# Designing a minibinder around a phenylalanine in a glycine-rich loop: protealysin inhibitor emfourin

The residue to look at first is a phenylalanine in a glycine-rich loop of the target. The target is protealysin inhibitor emfourin from an unclassified Frankia, and the binder is a 90-residue minibinder. Every structure and binding outcome here is computed; none has been measured.

Target: MRVELERSGGFAGLTLRAVLDTDQLPPDQARKTEAALNTIRWDDQPPSPKGADYYQYQLTVTDPTGRQRSTTLYEPQIPTTLRPLLHQLVARGQLSS

Starting binder: MSKEEAAKMILESLEEDKELAEKQKRRVKKFLRKVKSLEEIIAMLRRILKEKEFYKEIEKLGAKLTKKQRKELRNFFRWARRMLKKVESN

Folding the sequences together gives this model.
Amino acid sequence: MRVELERSGGFAGLTLRAVLDTDQLPPDQARKTEAALNTIRWDDQPPSPKGADYYQYQLTVTDPTGRQRSTTLYEPQIPTTLRPLLHQLVARGQLSS
Amino acid sequence: MSKEEAAKMILESLEEDKELAEKQKRRVKKFLRKVKSLEEIIAMLRRILKEKEFYKEIEKLGAKLTKKQRKELRNFFRWARRMLKKVESN
Repeated sequence: MRVELERSGGFAGLTLRAVLDTDQLPPDQARKTEAALNTIRWDDQPPSPKGADYYQYQLTVTDPTGRQRSTTLYEPQIPTTLRPLLHQLVARGQLSS
Repeated sequence: MSKEEAAKMILESLEEDKELAEKQKRRVKKFLRKVKSLEEIIAMLRRILKEKEFYKEIEKLGAKLTKKQRKELRNFFRWARRMLKKVESN
């Protein structure tokens, strides 16, 4: 499956974009990635947190049949189970203005 | 220092600073228009400085910043640190 991240918002004015294909991961790591993604409530969008320009993380997953799911997570709302995946995606990221 | 004095100082610094990116200035100004307390201004400045640690981490992990991006971030974090020092010392 293909996982895409867009990290945007904040004050610095830079956007980070990353792509990860789980078919290119070791099988154990691919399984952990898929398990973490399955903890997401893809059809439930929490409201934006008040009072700040928090970073937002937009995740888009494309399965092998081409079906897509997407969600937007704000930094304070990121589940602990997703943090290793987001760290891995961010490490592969490219920044733009 | 009052909220009004801090906001005025920050706005004047943004207008005078030619090294800051226009997008950074615009986002700070947008926040200041809706700020309700000095504590929120301090929190904004601390959040800006926390972004420094994020960019340090991703560079360490191999993400690529252009020379222009690196300079703009350095100027922004130095500016934010200077503002925070002034707000907290007065």

That phenylalanine is target Phe11. In the starting model, binder residues Arg27 and Phe31 on helix 2, Met44 and Ile48 on helix 3, and Phe76 on helix 4 all touch it. Nearby, target Tyr55 and Leu95 lie on strands, while His87 and Ala91 belong to a helix. Each step below edits the running best, and an edit is carried forward only if the prediction improves.

## 1. R27K and L61A

Predicted outcome of R27K plus L61A: leaves the complex with the target about unchanged. The running best stays as it is. On helix 2, Arg27 hydrogen-bonds to the backbone of target Gly9 and Gly10 and lies against Phe11. Lys27 keeps the Gly10 bond and the Phe11 contact, and adds a salt bridge with Asp53. On helix 3, Leu61 touches His87 and Ala91, while the smaller Ala61 reaches only Ala91. The new salt bridge may offset the lost contact, but the pair can't be separated here.

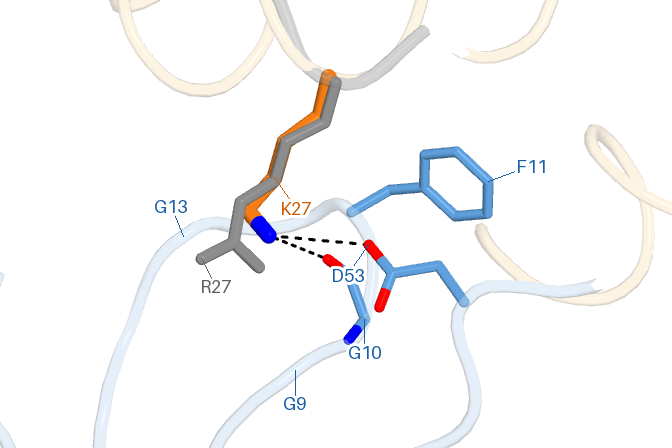
R27K on the binder, with the old side chain in gray, the new one in orange and target residues Gly9, Gly10, Phe11, Gly13 and Asp53 in blue. These views use one predicted model apiece and draw its polar contacts as dashes; only those that persist from model to model count as bonds in the text.

## 2. V28Y, L73M and F76L

In simulations of the complex with the target, the V28Y, L73M, F76L variant binds far less favorably than the running best, so it is dropped. Before the edits, Val28 on helix 2 makes only marginal contact with target Phe11. On helix 4, Leu73 rests on Leu14, and Phe76 covers Phe11 and Ala12. The variant gives no reliable bound model, so there are no new contacts to compare. The cause can't be assigned to any one of the three.

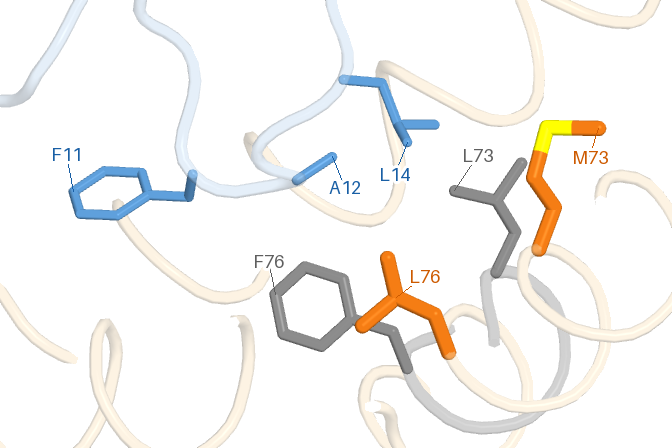
F76L and L73M on the binder, shown with target residues Phe11, Ala12 and Leu14.

## 3. R27E and F76M

R27E with F76M, compared with the running best, is predicted to roughly preserve affinity for the target. The running best is kept. Glu27 still touches target Phe11 but loses Arg27's hydrogen bonds to the Gly9 and Gly10 backbone. Met76 holds on to Phe11 and gives up Ala12. Elsewhere, binder Glu51 gains a salt bridge with Arg7. Methionine is nonpolar like phenylalanine, which may be why the Phe11 contact survives.

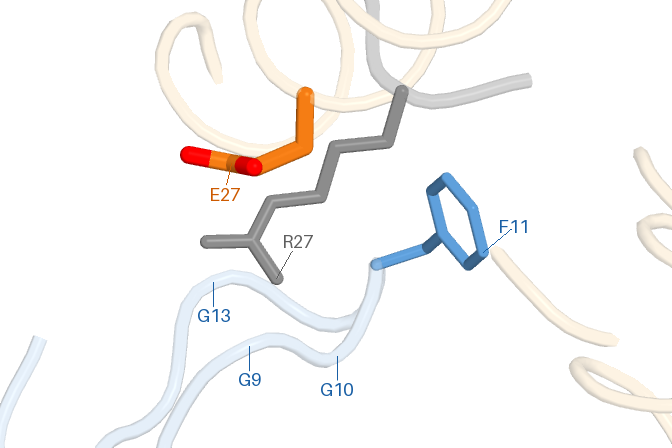
R27E on the binder, shown with target residues Gly9, Gly10, Phe11 and Gly13.

## 4. Q69L

mutation: Q69L | predicted binding call: about unchanged relative to the running best, which stays in place. Gln69, on helix 4, touches target Leu14 and hydrogen-bonds to the backbone of Leu95. Leu69 can't make that bond, and instead sits against Ser96 and Ser97. Binder Lys23 gains a hydrogen bond to the Gly13 backbone, while Arg27 loses its bond to Gly9. Since this edit is alone, it suggests that the Gln69 hydrogen bond is dispensable.

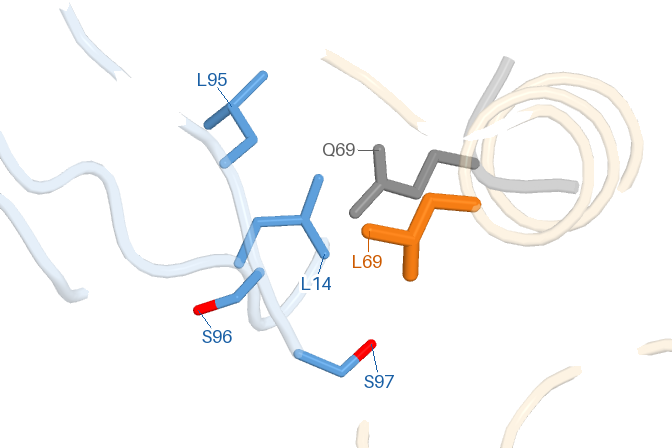
Q69L on the binder, shown with target residues Leu14, Leu95, Ser96 and Ser97.

## 5. L61M and Q69V

The short version for L61M plus Q69V: likely better binding, by prediction. Both edits are carried forward. Met61 touches target His87 and Ala91, just as Leu61 did. Val69 gives up the hydrogen bond to the Leu95 backbone but contacts Leu14, Leu95 and Ser96. The backbones of binder Ala63 and Lys64 also gain hydrogen bonds to Ala91 and Gly93. Nonpolar Val69 plausibly suits the two leucines, though the gain belongs to the pair.

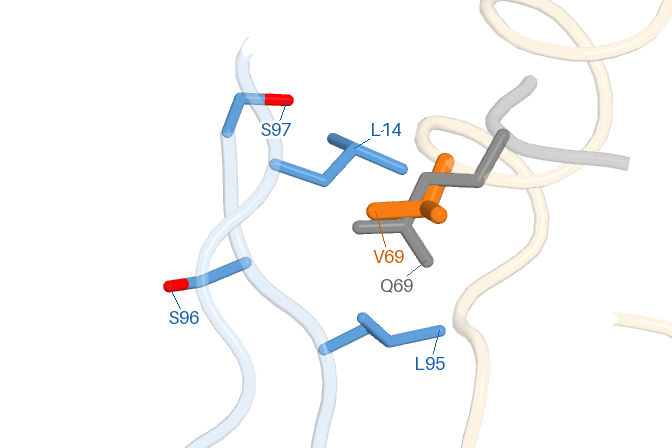
Q69V on the binder, shown with target residues Leu14, Leu95, Ser96 and Ser97.

## 6. A63L and F76T

Predicted outcome of A63L plus F76T: strongly destabilizes the complex with the target. Neither edit is kept. Ala63, in the loop between helices 3 and 4, forms a backbone-to-backbone hydrogen bond with target Ala91. Leu63 loses it and lies against Gly93. Neighboring Lys64 loses its backbone bonds to Gly93 and Leu95. Thr76 has no lasting contact where Phe76 met Phe11 and Ala12. Threonine is smaller and more polar, a likely poor stand-in there, but the loop changes too.

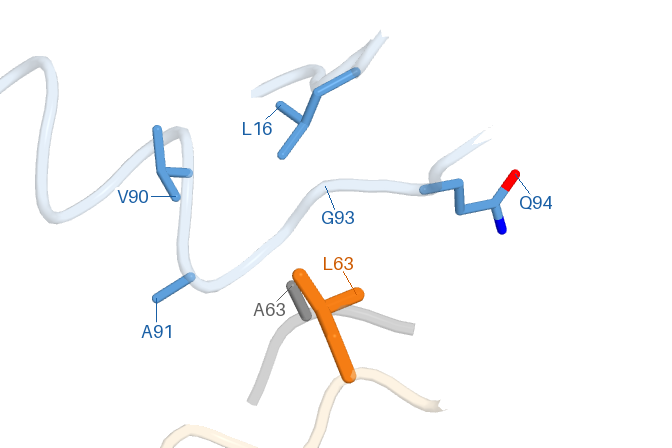
A63L on the binder, shown with target residues Leu16, Val90, Ala91, Gly93 and Gln94.

## 7. E51V

In simulations of the complex with the target, the E51V variant binds far less favorably than the running best, which is retained. Glu51 sits mid-interface on helix 3. Its side chain hydrogen-bonds to the backbone of target Phe11 and to Tyr55, and also touches Tyr55. No trustworthy pose emerges for Val51. Valine's side chain can't hydrogen-bond, so losing those polar contacts is a reasonable explanation, and here no second edit muddies it.

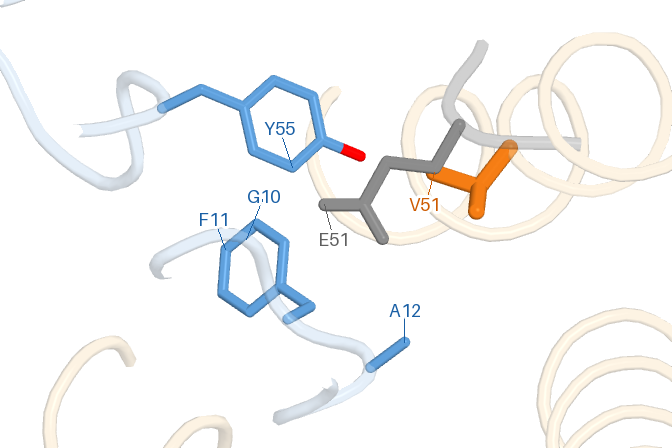
E51V on the binder, shown with target residues Gly10, Phe11, Ala12 and Tyr55.

## 8. Q24W and T66L

Q24W with T66L, compared with the running best, is predicted to greatly reduce affinity for the target. The running best is unchanged. Gln24 on helix 2 touches target Ala12 and hydrogen-bonds to its backbone. Thr66, in a loop, has no lasting target contact. The model of the variant is too uncertain to read new contacts from. Tryptophan is much larger than glutamine and may crowd this spot, but T66L could also contribute.

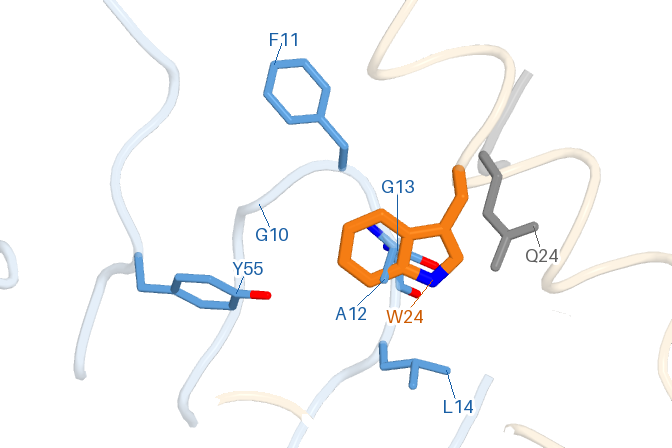
Q24W on the binder, laid onto the earlier design's pose, with target residues Gly10, Phe11, Ala12, Gly13, Leu14 and Tyr55.

## 9. R27K and A63V

mutation: R27K, A63V | predicted binding call: improved relative to the running best. Both edits are carried forward. Lys27 keeps the hydrogen bond to the target Gly10 backbone and the contacts with Phe11 and Gly13, and adds a salt bridge with Asp53. Val63 trades Ala63's backbone bond for side-chain contact with Ala91 and Leu95. Lys64 loses its backbone bonds to Gly93 and Leu95. More nonpolar contact from Val63 and the added charge pair both fit the gain, but their shares are unknown.

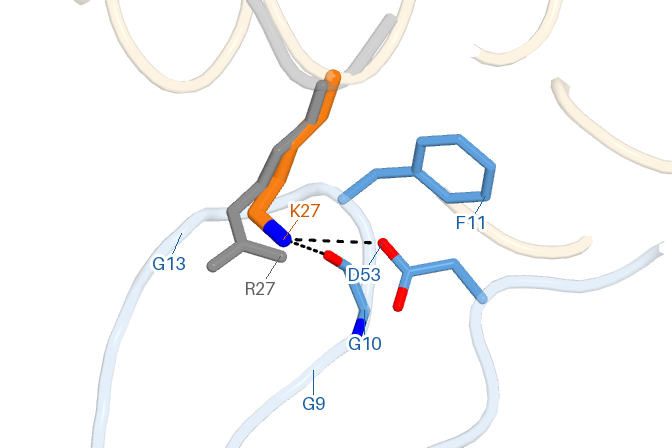
R27K on the binder, shown with target residues Gly9, Gly10, Phe11, Gly13 and Asp53.

## 10. F31M, R47N and E51L

The short version for F31M, R47N and E51L: likely much worse binding, by prediction. None is kept. Phe31 on helix 2 covers target Phe11. On helix 3, Arg47 touches Phe11 and hydrogen-bonds to the Asp53 backbone, while Glu51 hydrogen-bonds to the Phe11 and Ala12 backbone and to Tyr55. The variant has no dependable pose. Leu51, like Val51 in step 7, can't replace the glutamate's hydrogen bonds, which may explain part of the loss.

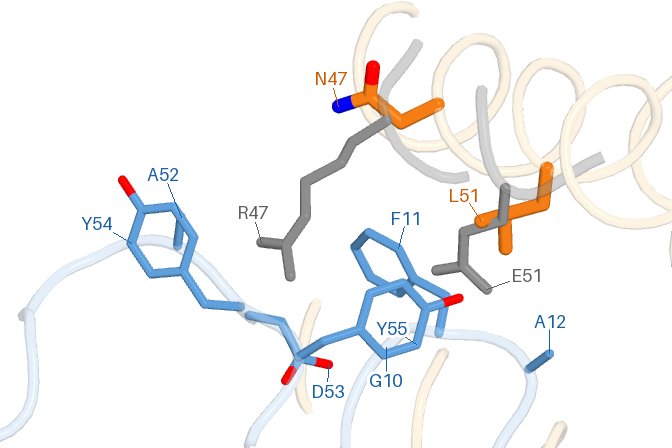
E51L and R47N on the binder, shown with target residues Gly10, Phe11, Ala12, Ala52, Asp53, Tyr54 and Tyr55.

## 11. I58E

Predicted outcome of I58E: stabilizes the complex with the target. The edit is carried forward. Ile58 on helix 3 touches target Val90 and Leu95. Glu58 keeps Val90, gives up Leu95, and forms a salt bridge with Arg7. Around it, binder Phe54 shifts from Val90 to Tyr55, and Glu51 loses its hydrogen bond to Tyr55. Pairing a negative side chain with positively charged Arg7 is the likeliest reason for the gain, and this edit stands alone.

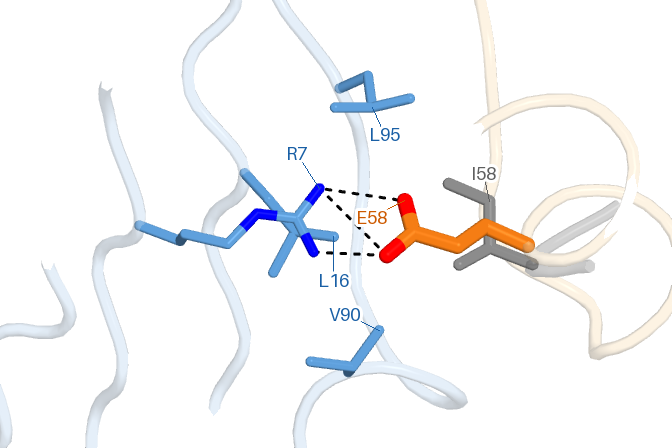
I58E on the binder, shown with target residues Arg7, Leu16, Val90 and Leu95.

## 12. K23Y and F54D

In simulations of the complex with the target, the K23Y, F54D variant binds about as favorably as the running best, which stays. Lys23 on helix 2 touches only target Gly13, while Tyr23 reaches Gly13, Leu14 and Ser97. On helix 3, Phe54 lies against Arg7 and Tyr55, and Asp54 replaces that with a hydrogen bond to Tyr55. Binder Tyr55 loses its own hydrogen bond to target Tyr55. The broader contact from Tyr23 may balance the lost aromatic contact from Phe54.

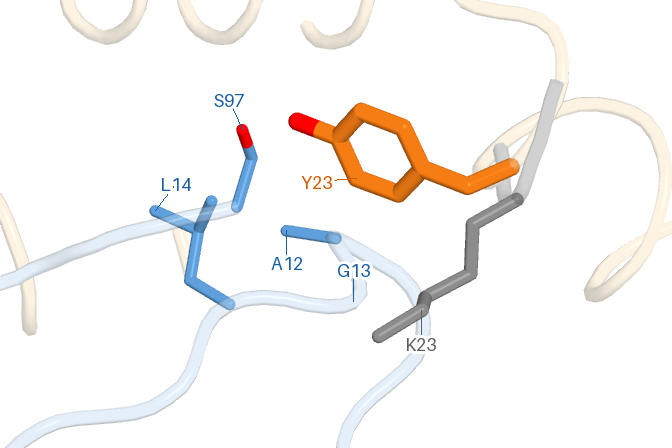
K23Y on the binder, shown with target residues Ala12, Gly13, Leu14 and Ser97.

## 13. F54M and Y55E

F54M with Y55E, compared with the running best, is predicted to reduce affinity for the target. Both edits are dropped. Met54 keeps target Tyr55 but loses Arg7. Binder Tyr55, on helix 3, touches Leu14 and Leu95 and hydrogen-bonds to target Tyr55. Glu55 retains only a faint contact with Leu95. A charged side chain is a poor match for leucines, so Y55E is the likelier culprit, though it isn't tested alone.

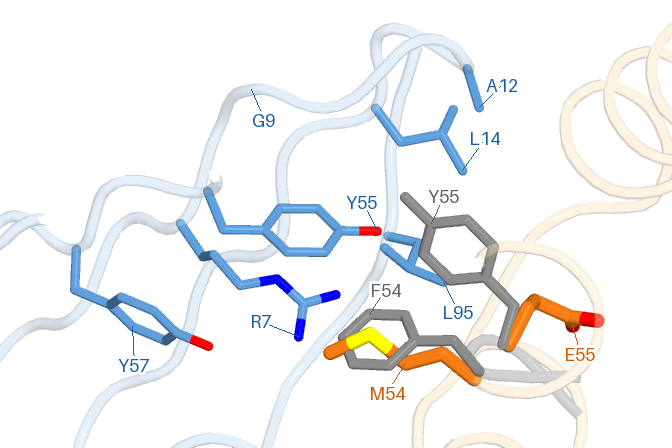
Y55E and F54M on the binder, shown with target residues Arg7, Gly9, Ala12, Leu14, Tyr55, Tyr57 and Leu95.

## 14. K34R

mutation: K34R | predicted binding call: about unchanged relative to the running best, which remains. Lys34 is on helix 2 and has no lasting contact with the target, and neither does Arg34. Both side chains are positively charged, so a near-neutral result is unsurprising.

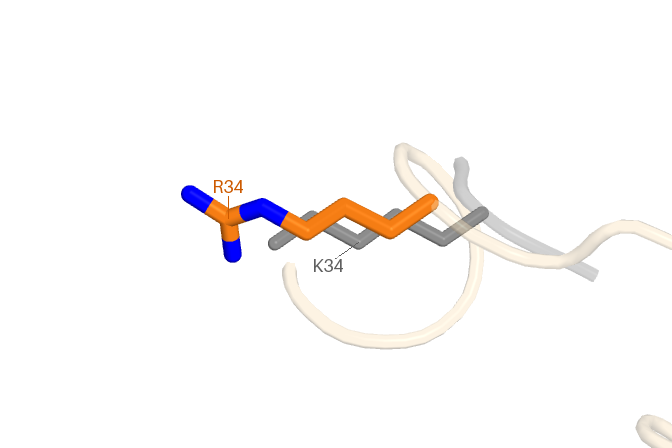
K34R on the binder, with no target residue close enough to be drawn.

## 15. Y55F and L65K

The short version for Y55F plus L65K: likely worse binding, by prediction. The running best is kept. Phe55 still covers target Leu14 and Leu95 and adds Ala12, but it has no hydroxyl to hydrogen-bond with target Tyr55. In the loop, Lys65 still touches Leu95, as Leu65 did. Lysine's charge may suit Leu95 less well than a nonpolar side chain. The lost hydroxyl could matter too, and the pair doesn't say which dominates.

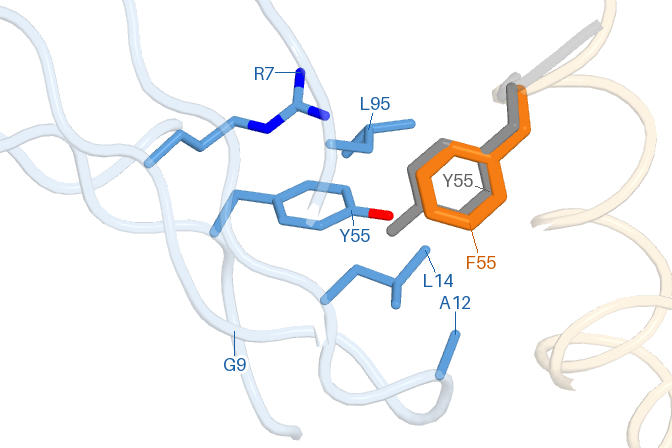
Y55F on the binder, shown with target residues Arg7, Gly9, Ala12, Leu14, Tyr55 and Leu95.

## 16. Q24Y and F54L

Predicted outcome of Q24Y plus F54L: strongly destabilizes the complex with the target. Neither edit is kept. Tyr24 still touches target Ala12 but loses Gln24's hydrogen bond to its backbone. Leu54 keeps Tyr55 and loses Arg7. Binder Lys23 and Lys27 also lose their contacts with Gly13. As with Trp24, a bulky aromatic at 24 may fit poorly, but the listed losses look modest for so large a drop.

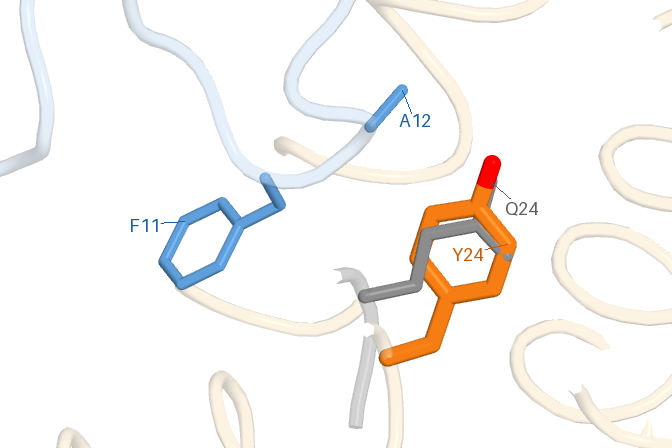
Q24Y on the binder, shown with target residues Phe11 and Ala12.

## 17. K27L and F54G

In simulations of the complex with the target, the K27L, F54G variant binds about as favorably as the running best, which stays. Leu27 keeps target Phe11 but loses the Gly10 backbone bond and the Asp53 salt bridge. Gly54 has no side chain to touch Arg7 or Tyr55. Binder Val63 gains Ala91. These contacts don't explain why so much loss costs so little.

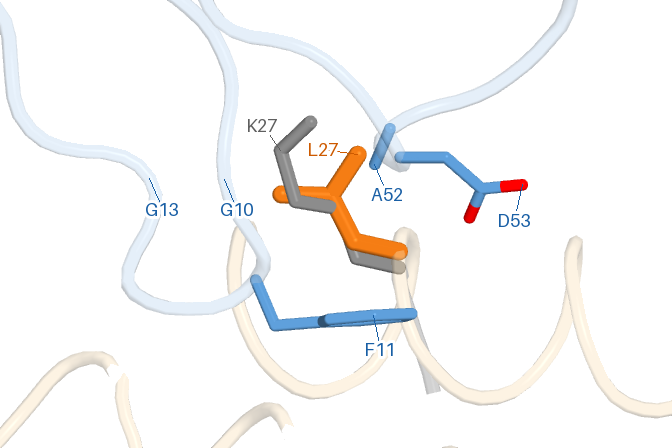
K27L on the binder, shown with target residues Gly10, Phe11, Gly13, Ala52 and Asp53.

## 18. K23Y, L65I and L73A

K23Y, L65I and L73A, compared with the running best, are predicted to enhance affinity for the target. All three are carried forward. Tyr23 touches target Gly13 and Ser97, and Ile65 keeps Leu95. Ala73 on helix 4 has only a trace of Leu73's contact with Leu14. Binder Arg47 gains a salt bridge with Glu75, while Gln24 loses its contacts with Ala12. Tyrosine's larger surface at 23 may help, but no single edit is isolated.

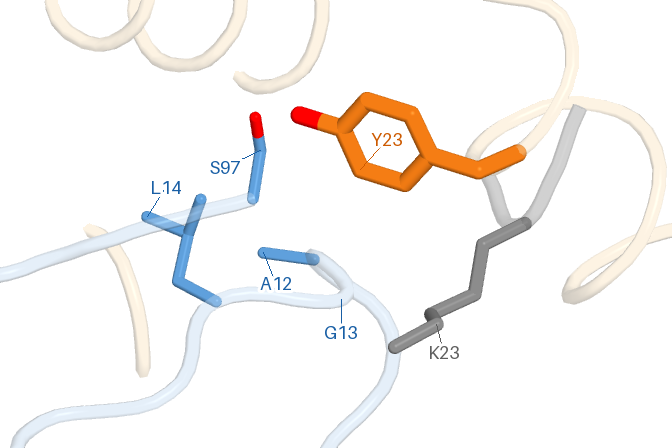
K23Y on the binder, shown with target residues Ala12, Gly13, Leu14 and Ser97.

## 19. R74I

mutation: R74I | predicted binding call: about unchanged relative to the running best. The edit is not carried forward. Arg74 on helix 4 has no lasting contact with the target, and Ile74 has none either. With no contact lost or gained, a neutral result makes sense.

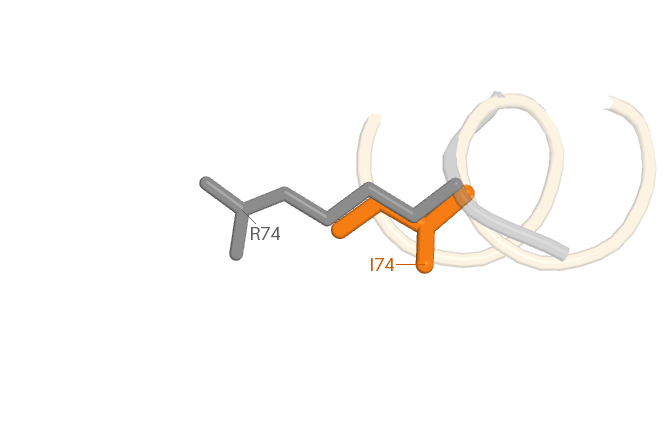
R74I on the binder, with no target residue close enough to be drawn.

## What this target wants from a binder

The overall best is the design from step 18, predicted to bind far better than the start. It carries K23Y, R27K, I58E, L61M, A63V, L65I, Q69V and L73A.

Final binder: MSKEEAAKMILESLEEDKELAEYQKRKVKKFLRKVKSLEEIIAMLRRILKEKEFYKEEEKMGVKITKKVRKEARNFFRWARRMLKKVESN

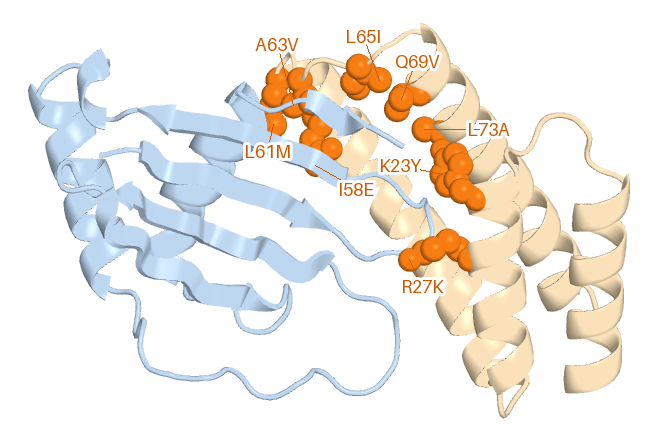
The whole final complex, with the target in pale blue, the binder in pale orange and the side chains that differ from the start as orange spheres.

The predictions favor a nonpolar cluster around target Phe11, supplied in the final model by binder Phe31, Met44, Ile48 and Phe76. Position 76 tolerates methionine in one pair, while threonine appears only in a pair that fares far worse.

The clearest polar lesson is Glu51. Valine there is predicted to be very damaging on its own, and leucine appears in another large loss. Keep a side chain that can hydrogen-bond to the Phe11 and Ala12 backbone. Glu58 is the other well-supported choice, since the edit alone improves the prediction and matches Arg7 with an opposite charge.

Around Leu95, nonpolar side chains look suitable at 63, 65 and 69: valine, isoleucine and valine in the final design. Tyrosine is the safest choice at 55, where glutamate and phenylalanine both appear in weaker pairs. Methionine at 61 suits His87, Val90 and Ala91, and tyrosine at 23 suits Gly13 and Ser97, though both arrived with other edits.

Some positions look forgiving. Position 27 accepts several side chains without a clear penalty, and the final model no longer shows the Lys27 salt bridge with Asp53. Position 54 tolerates aspartate or glycine in pairs. Positions 34 and 74 don't touch the target, and the edits tried there change little.

The predictions advise against removing Glu51's hydrogen bonds, and suggest caution with charge at 55 or 65 and with bulky aromatics at 24. Except for Glu51, those warnings come from combined edits, so single changes would be the best next test.